Substitutions in a nanobody designed against bleomycin resistance protein

The target was a bacterial bleomycin resistance protein: MPTLKAAIPILPTDDMDKALAFYTERLGFTEKFRDNEKAPKYVGIERDGIELHLVEVTPAKTAKLVASQTMCRFPVDDVDALYKEFNKHKDVIHPNGKLATKPWGTREFGVLDPAGVCLTFFVLS

The binder was a nanobody, numbered sequentially along its chain, which began as: DVQLQASGGGSVQAGGSLRLSCVASQNIDNFYLVGWYRQVPGSQRERVALIFSKRAHYAGSVEGRFTISRDNAKNSIYLQMNNLKPEDSAVYYCRALRNGDYWGQGTQVTVSS

In silico complex, binder last:
């Protein structure tokens, strides 16, 4: 019986330099590949076996529109420890996304990436 | 708010060297990207040299000729430019990212053939 192994989100950015710096320096991702050494428009990144792709979207207005409607939810094994890790930098945790227990049965926190993509990290509570 | 002050531009003959400096008004230890971009009139700014993920990243057209460095004790970012070509003539802007996106005012580099 065939099984799906994973889904790989493709996230938009209007500024690949800014996106790569954020995901690698703040969220602990590692770059896996890029489509072009000099001016990448498509890049793969990974952390803890979770793969994401970044795609340049132009113009910047379009990238921000797509990003603002894009959400990724990441189940984690220890949301409090991850929150502590990300909270070492005051520019990562969204002020409205601080760690909290939600009425829909999760304990979670939120991060906005530079383009406006909403990243949520959670455990079932 | 962070203020960035760029300097060190000027006129040189092809094959010459220049060293650009960018001084920040605050400590730059926690910036997740610092670097240099350049722009000729009528064009978009293009990346020249960046530091992020503990590595330097260069545009292909400048690799081997330009060197970016940072001195956190002096809150400064540098660009050493060797073997300059007329195509390197532009206004050079420093950039730094933290919770904001900060740009210097620019410094003109002019390379004569």
């Amino acid at each position: 019986m065939p099984t799906l192994k994973a889904a790989i989100p493709i996230l938009p950015t209007d500024d690949m330099d800014k996106a790569l710096a954020f995901y690698t320096e703040r969220l602990g991702f590692t770059e896996k590949f890029r489509d072009n050494e000099k001016a990448p428009k498509y890049v793969g990144i990974e952390r803890d076996g979770i793969e994401l792709h970044l795609v340049e979207v132009t113009p910047a207005k379009t990238a921000k529109l797509v990003a603002s409607q894009t959400m990724c939810r990441f189940p984690v094994d220890d949301v409090d420890a991850l929150y502590k890790e990300f909270n070492k930098h005051k520019d990562v945790i969204h002020p409205n996304g601080k760690l909290a227990t939600k009425p829909w049965g999760t304990r979670e926190f939120g991060v906005l990436d530079p383009a406006g993509v909403c990243l949520t990290f959670f455990v079932l509570s | 708010d962070v203020q960035l002050q760029a300097s060190g531009g000027g006129s040189v003959q092809a094959g010459g060297s220049l060293r650009l400096s960018c001084v920040a008004s605050q400590n730059i230890d926690n910036f997740y990207l610092v670097g240099w971009y350049r722009q000729v009139p009528g064009s978009q700014r293009e990346r020249v040299a960046l530091i992020f993920s503990k590595r330097a990243h260069y545009a292909g057209s400048v690799e081997g000729r330009f060197t970016i460095s940072r001195d956190n004790a002096k809150n400064s970012i540098y660009l050493q430019m060797n073997n300059l070509k007329p195509e390197d003539s532009a206004v050079y802007y420093c950039r730094a990212l933290r919770n904001g996106d900060y740009w210097g005012q620019g410094t003109q580099v002019t390379v004569s053939s």

All structures and changes in binding described here were predicted by computation, not measured.

Step 1. F52->T + H57->Q + N99->S was applied to the starting design, the initial template. In the binder's CDR2, F52 had rested against target L20 and A21, and H57 had made no lasting contact; N99, in CDR3, had grazed target D91. The variant was predicted to associate more readily and became the template. T52 lay against target E25, Q57 just reached target R34, and S99 packed on D91 and hydrogen-bonded to it through the backbone. Binder S53 moved its side-chain hydrogen bond from target T24 to E25, while binder K54 lost its backbone bond to E25. A small polar residue may have suited the acidic E25, but this step could not apportion credit among the substitutions.

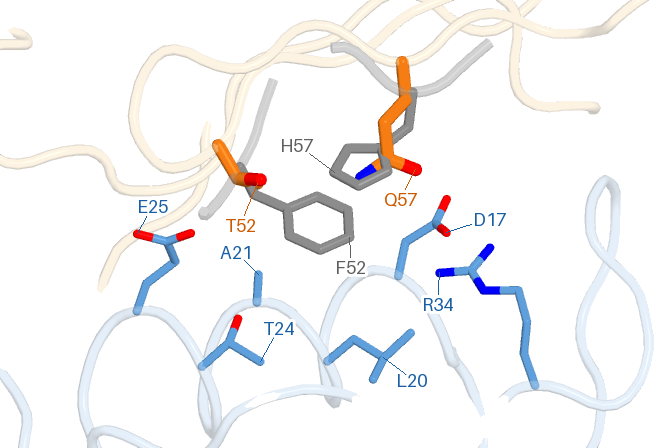
F52->T + H57->Q near target L20, A21, E25 and R34, with old side chains in gray, new ones in orange and target residues in blue. The close-ups each come from a single predicted structure, whose polar contacts are dashed; some don't hold up in repeat predictions, and the text doesn't count them.

Step 2. R98->G removed a long, positive CDR3 side chain that had only brushed target D91. The predicted effect on binding was favorable, and the substitution was kept. G98 made no steady contact, and binder T52 lost its packing on target E25, so the contacts did not explain the gain. Glycine permits backbone angles that other residues resist, which may have helped the loop settle.

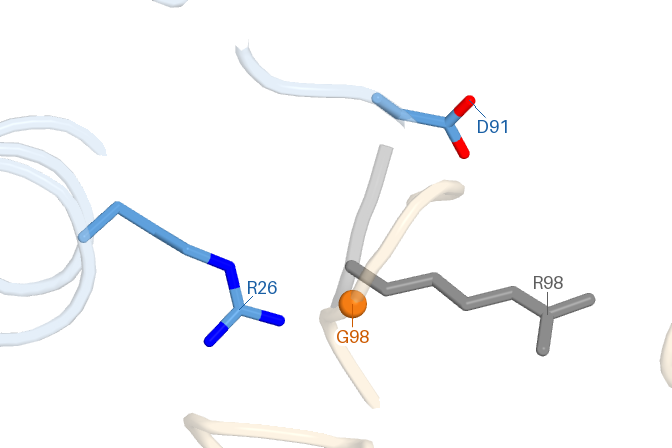
R98->G beside target R26 and D91.

Step 3. Y32->W enlarged a CDR1 aromatic residue that had lain across A21, F22, E25 and R26 of a target helix. The computed outcome was a large loss of binding, and the template stood. No reliable bound arrangement emerged, leaving no new contacts to inspect. Tryptophan's fused rings may have fitted poorly where tyrosine's single ring had sat.

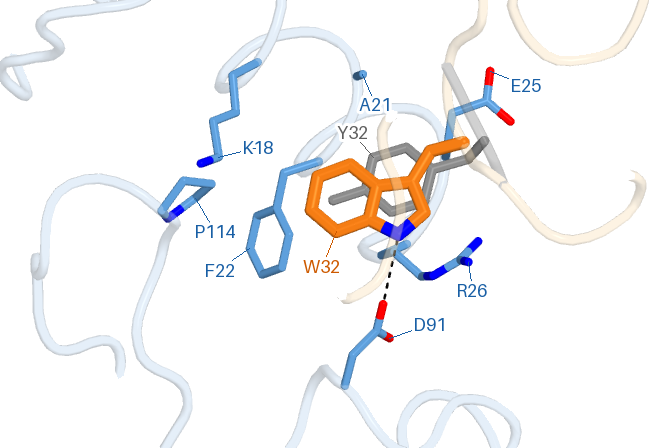
Y32->W among target K18, A21, F22, E25 and R26.

Step 4. N30->Q + Y32->L + S99->F altered CDR1 and CDR3 together. The backbone of binder N30 had hydrogen-bonded to target R26, Y32 had covered the helix from A21 to R26, and S99 had touched target D91. The variant was predicted to associate far less readily and was discarded. Its position on the target was uncertain. Losing the tyrosine was a plausible cause, but so was putting a bulky, nonpolar ring beside an aspartate, and the effects could not be separated.

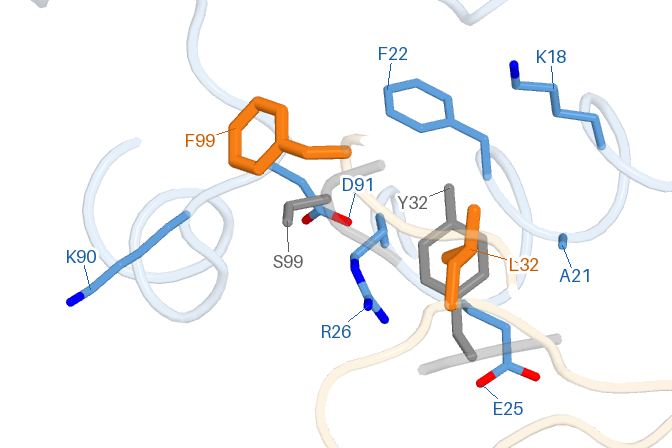
Y32->L + S99->F near target A21, F22, E25, R26 and D91.

Step 5. L50->T shortened a CDR2 side chain that had packed against target D17. The modelled effect on binding was unfavorable, so L50 stayed. Threonine scarcely reached D17, although binder T52 regained its contact with target E25. A hydroxyl might seem a natural partner for aspartate, but it helps only if it can reach; this position probably needed enough bulk to fill the space.

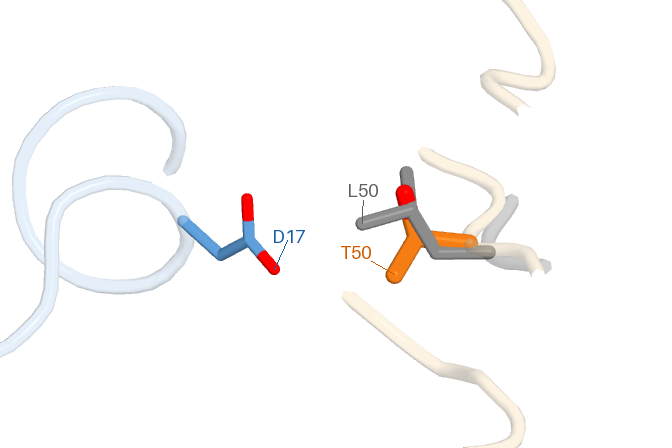
L50->T next to target D17.

Step 6. T52->H + Y58->Q + L97->W replaced CDR2 residues that had lightly touched target E25 and K38, respectively, and a CDR3 leucine that had packed on target K18. The predicted outcome was a large loss of binding, and the template was unchanged. The complex could not be modelled with confidence. Larger rings at binder positions 52 and 97 may have crowded the helix, though no single substitution could be blamed.

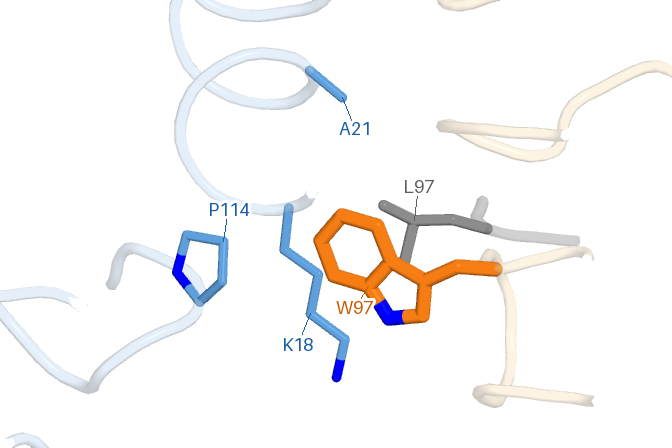
L97->W near target K18, A21 and P114.

Step 7. Y32->V put a short, branched side chain in place of the CDR1 ring that had spanned target A21, F22, E25 and R26. The variant was expected to associate much less readily and was dropped. V32 still touched A21, E25 and R26 but no longer reached F22. Valine apparently gave up the ring's broad surface while offering no polar interaction in return. Together with step 3, this suggested that hydrophobicity alone did not satisfy the position.

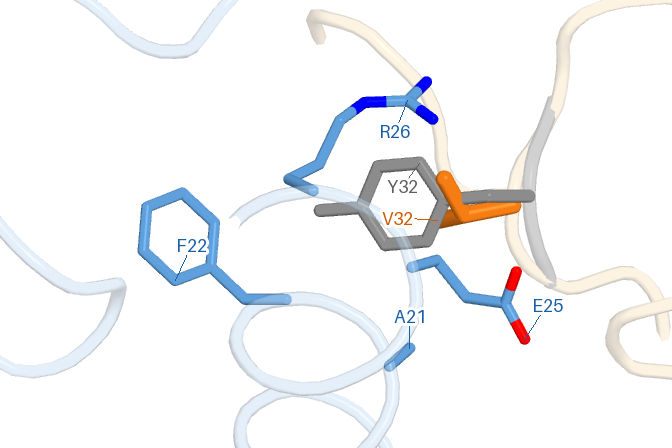
Y32->V against target A21, F22, E25 and R26.

Step 8. L97->V trimmed the CDR3 residue that had leaned on target K18. The computed effect on binding was favorable, and V97 entered the template. Valine kept the contact with K18, whose long hydrocarbon stem can accept nonpolar packing despite its charged tip. Binder Y32 now also reached target K18 and D91, and binder T52 packed on target E25, while binder S99 drew away from D91. The smaller side chain may have let neighboring loops sit closer to the helix.

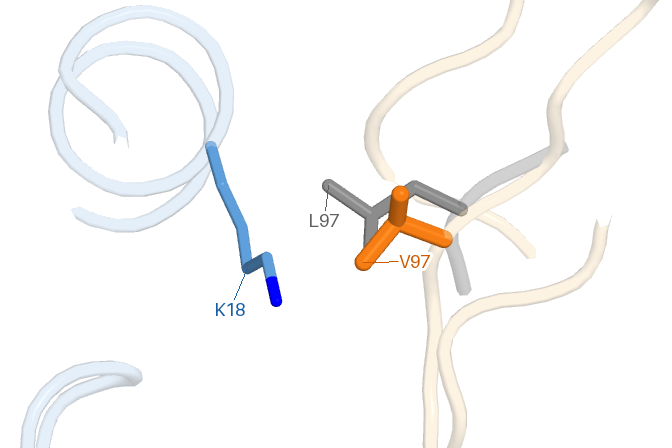
L97->V against target K18.

Step 9. I28->L exchanged isomers at a CDR1 position that had made no consistent contact with the target. The predicted outcome was no real change in binding, and I28 was retained. L28 also stayed clear of the target. Binder N30 lost its backbone hydrogen bond to target R26 without evident cost, suggesting that this bond contributed little.

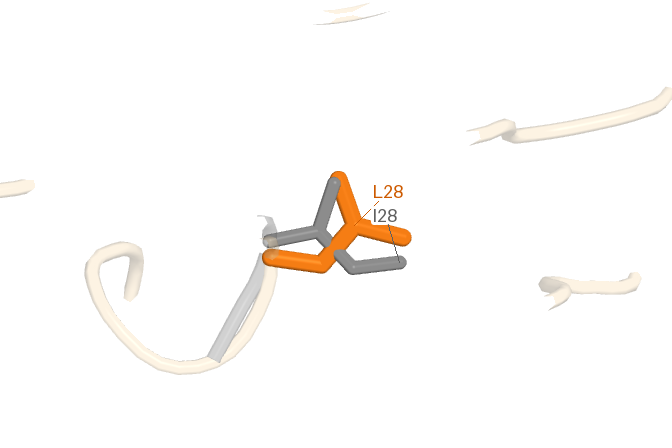
I28->L, with no target residue near enough to be drawn.

Step 10. F31->Y added a hydroxyl to a CDR1 ring that had skimmed target R26. The variant was predicted to associate about as readily as the template and was not adopted. Y31 remained at the fringe of R26, and binder Y32 lost its contact with target K18. The hydroxyl found no partner on the target, which probably explained why it added nothing.

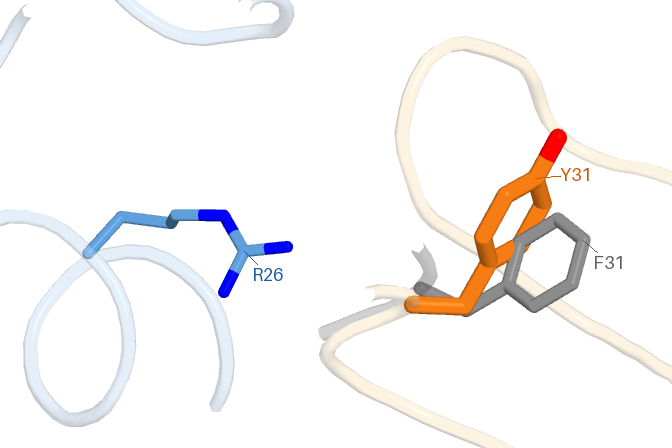
F31->Y beside target R26.

Step 11. A56->I enlarged a CDR2 residue that had had no stable contact with the target. The modelled effect on binding was favorable, and the variant became the template. I56 did not engage the target either. Its neighbor Q57, however, gained a hydrogen bond to the backbone of target E37, and binder S99 returned to target D91, while binder Y32 no longer packed on K18. The benefit was probably indirect: a side chain branched close to the backbone restricts its motion and may have helped position CDR2.

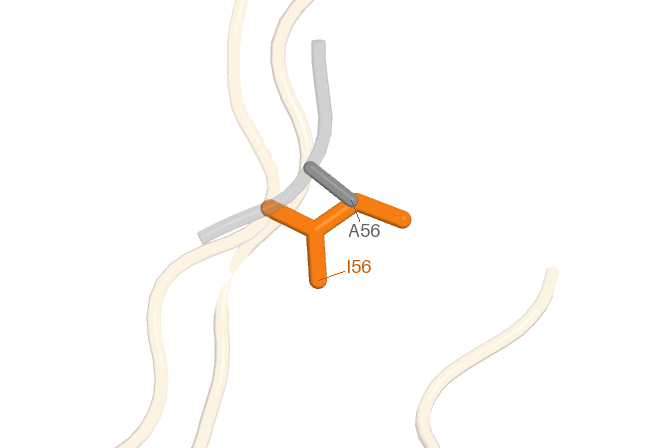
A56->I, with no target residue within drawing range.

Step 12. T52->F restored the original CDR2 residue in place of a threonine that by then both packed on and hydrogen-bonded to target E25. The computed outcome was a loss of binding, so T52 stayed. F52 touched target L20, A21 and E25 but could not supply the side-chain hydrogen bond. The bonds from binder K54's backbone to E25 and from binder Q57 to the E37 backbone also disappeared. Wider packing apparently did not repay the lost polar network. This reversal isolated a preference for threonine in the current template, which step 1 could not show.

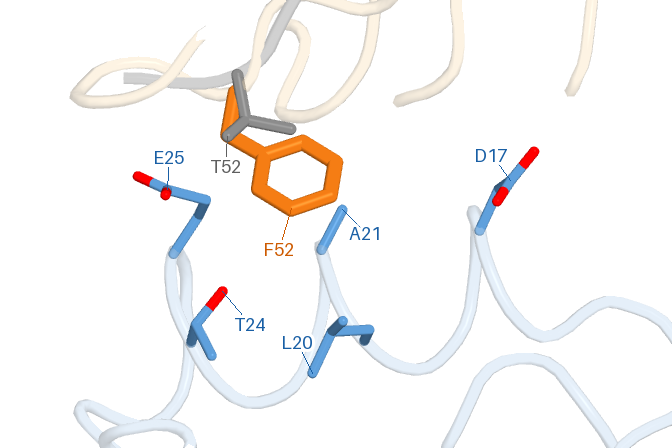
T52->F near target L20, A21, T24 and E25.

Step 13. Y32->D placed a small acid in CDR1 where the tyrosine had contacted target A21, F22, E25, R26 and D91. The variant was predicted to associate about as readily as the template, which kept Y32. D32 packed only on E25 and R26 but formed a salt bridge with R26. Binder N30 lost its bond to R26, and binder T52 lost its hold on E25. The charge pair may have offset these losses, an option that neither valine nor tryptophan had offered in earlier templates. An aromatic ring was therefore not strictly required.

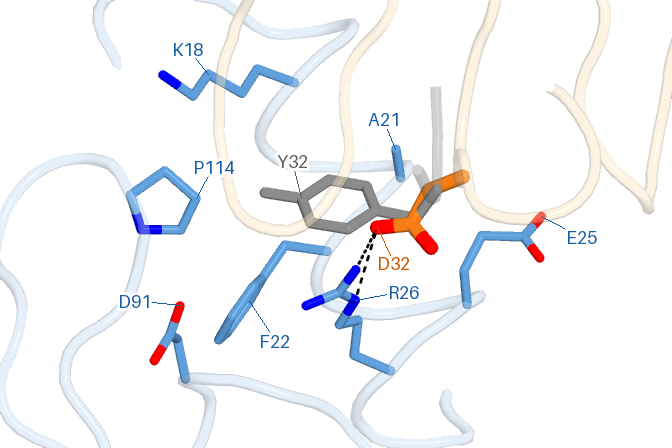
Y32->D among target A21, F22, E25, R26 and D91.

Step 14. S53->N lengthened a CDR2 residue that had hydrogen-bonded to target E25 through both backbone and side chain. The predicted effect on binding was neutral, and S53 remained. N53 preserved both kinds of bond and added packing on E25. Its amide seemed to do the same job as the serine hydroxyl, with the extra contact worth little.

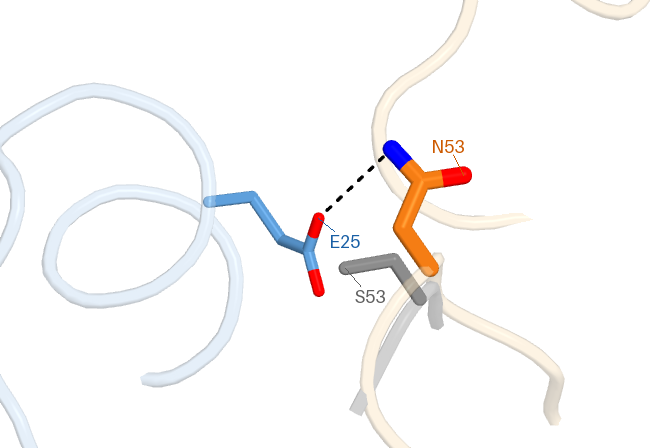
S53->N next to target E25.

Step 15. R95->D reversed the charge of a CDR3 residue that had formed a salt bridge with target D15 while lying close to the similarly charged target K18. The modelled outcome was a large loss of binding, and R95 was kept. No dependable pose was found. Aspartate might have relieved repulsion from K18, but it removed the bridge and put negative charge near D15, which binder D101 already approached. The attraction to D15 probably mattered much more than the repulsion from K18.

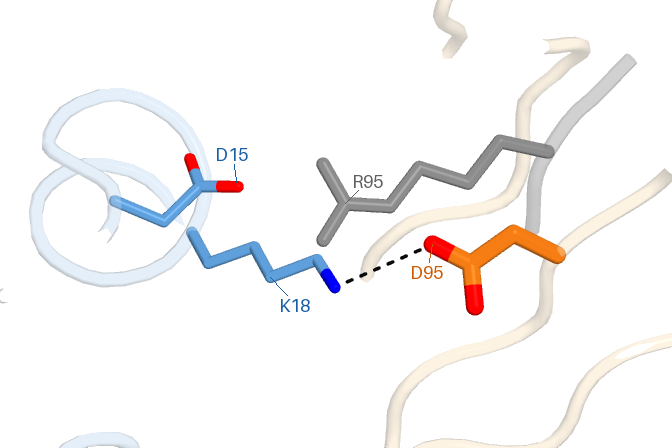
R95->D near target D15 and K18.

Step 16. T52->F + Q57->Y + S99->N changed CDR2 and CDR3. Binder T52 had bonded to and packed on target E25, Q57 had hydrogen-bonded to target R34 and the E37 backbone, and S99 had rested on target D91. The variant was predicted to associate far less readily and was set aside. F52 packed on A21 and E25, Y57 bonded instead to the backbone of target K38, and N99 packed on D91 and bonded to its backbone. Binder Y32 and L33 lost packing on E25 and A21, respectively, and binder S53 lost its backbone bond to E25. The grip on the helix seemed to have loosened. F52 alone had cost less in step 12, so the other substitutions likely added to the loss, in unknown shares.

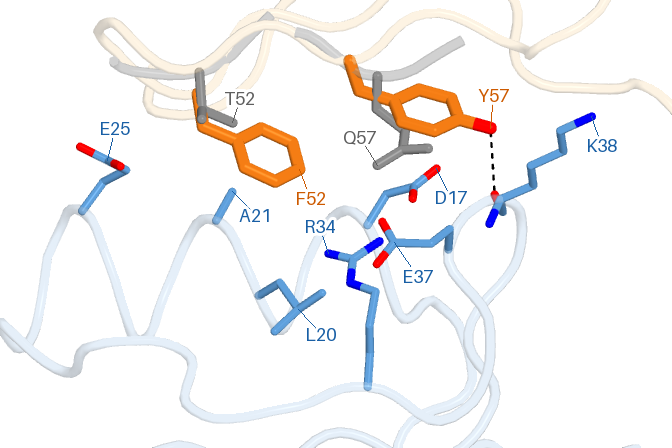
T52->F + Q57->Y near target A21, E25, R34, E37 and K38.

Step 17. S53->A removed the hydroxyl from the CDR2 serine whose side chain and backbone had both bonded to target E25. The computed effect on binding was unfavorable, and the template held. A53 kept only the backbone bond. Since asparagine had been tolerated and alanine was not, the useful feature was probably a side chain able to donate a hydrogen bond to the glutamate.

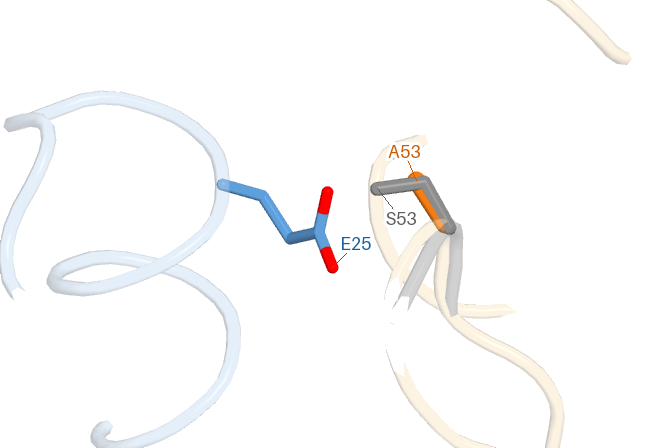
S53->A next to target E25.

Step 18. L50->F introduced a ring where the CDR2 leucine had pressed against target D17. The expected outcome was no real change in binding, so L50 remained. F50 packed on D17 as leucine had. Set beside the threonine of step 5, this suggested that sufficient bulk mattered here and that aromatic character added nothing.

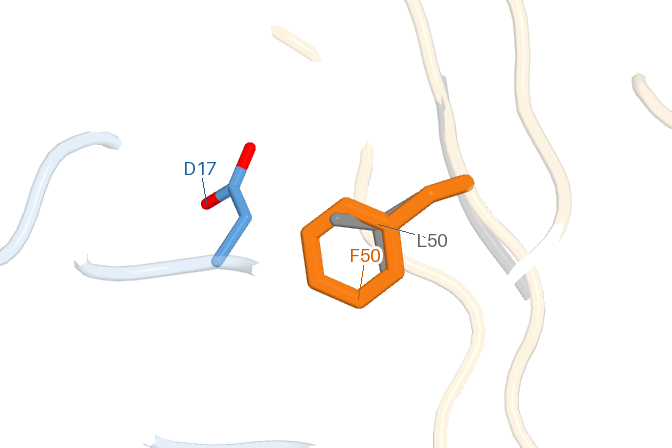
L50->F against target D17.

The best design overall was the template from step 11, with a confidently modelled interface and predicted binding far better than at the start. It carried F52->T + A56->I + H57->Q + L97->V + R98->G + N99->S, giving: DVQLQASGGGSVQAGGSLRLSCVASQNIDNFYLVGWYRQVPGSQRERVALITSKRIQYAGSVEGRFTISRDNAKNSIYLQMNNLKPEDSAVYYCRAVGSGDYWGQGTQVTVSS

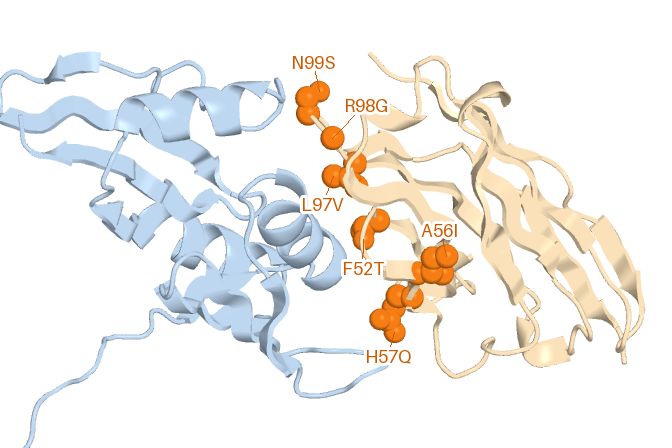
The final complex, with the target in pale blue, the binder in pale orange and side chains that differ from the start as orange spheres.

The predictions favored a binder that covered the target helix from D17 to R26 and paired with the charges around it. Target E25 called for compact hydrogen-bond donors: threonine at binder position 52 and serine or asparagine at 53. Target D15 called for the positive charge of binder R95. Binder position 32 did best with tyrosine lying across the helix or aspartate pairing with target R26. Position 50 needed the bulk of leucine or phenylalanine against target D17, whereas position 97 favored the smaller valine over leucine against target K18. Glycine at 98 and isoleucine at 56 helped without steady target contact, perhaps by shaping their loops.

Binder Q57, bonding to target R34 and E37, and binder S99, touching D91, belonged to the favored design but were never changed alone. Other modelled contacts went untested: binder L33, Y37 and R47 on target D17, and salt bridges from binder R55 to target E31 and E37, from binder E63 to target K38, and from binder D101 to target K18. The substitutions that the predictions advised avoiding were tryptophan or valine at binder position 32, threonine at 50, phenylalanine at 52, alanine at 53 and aspartate at 95.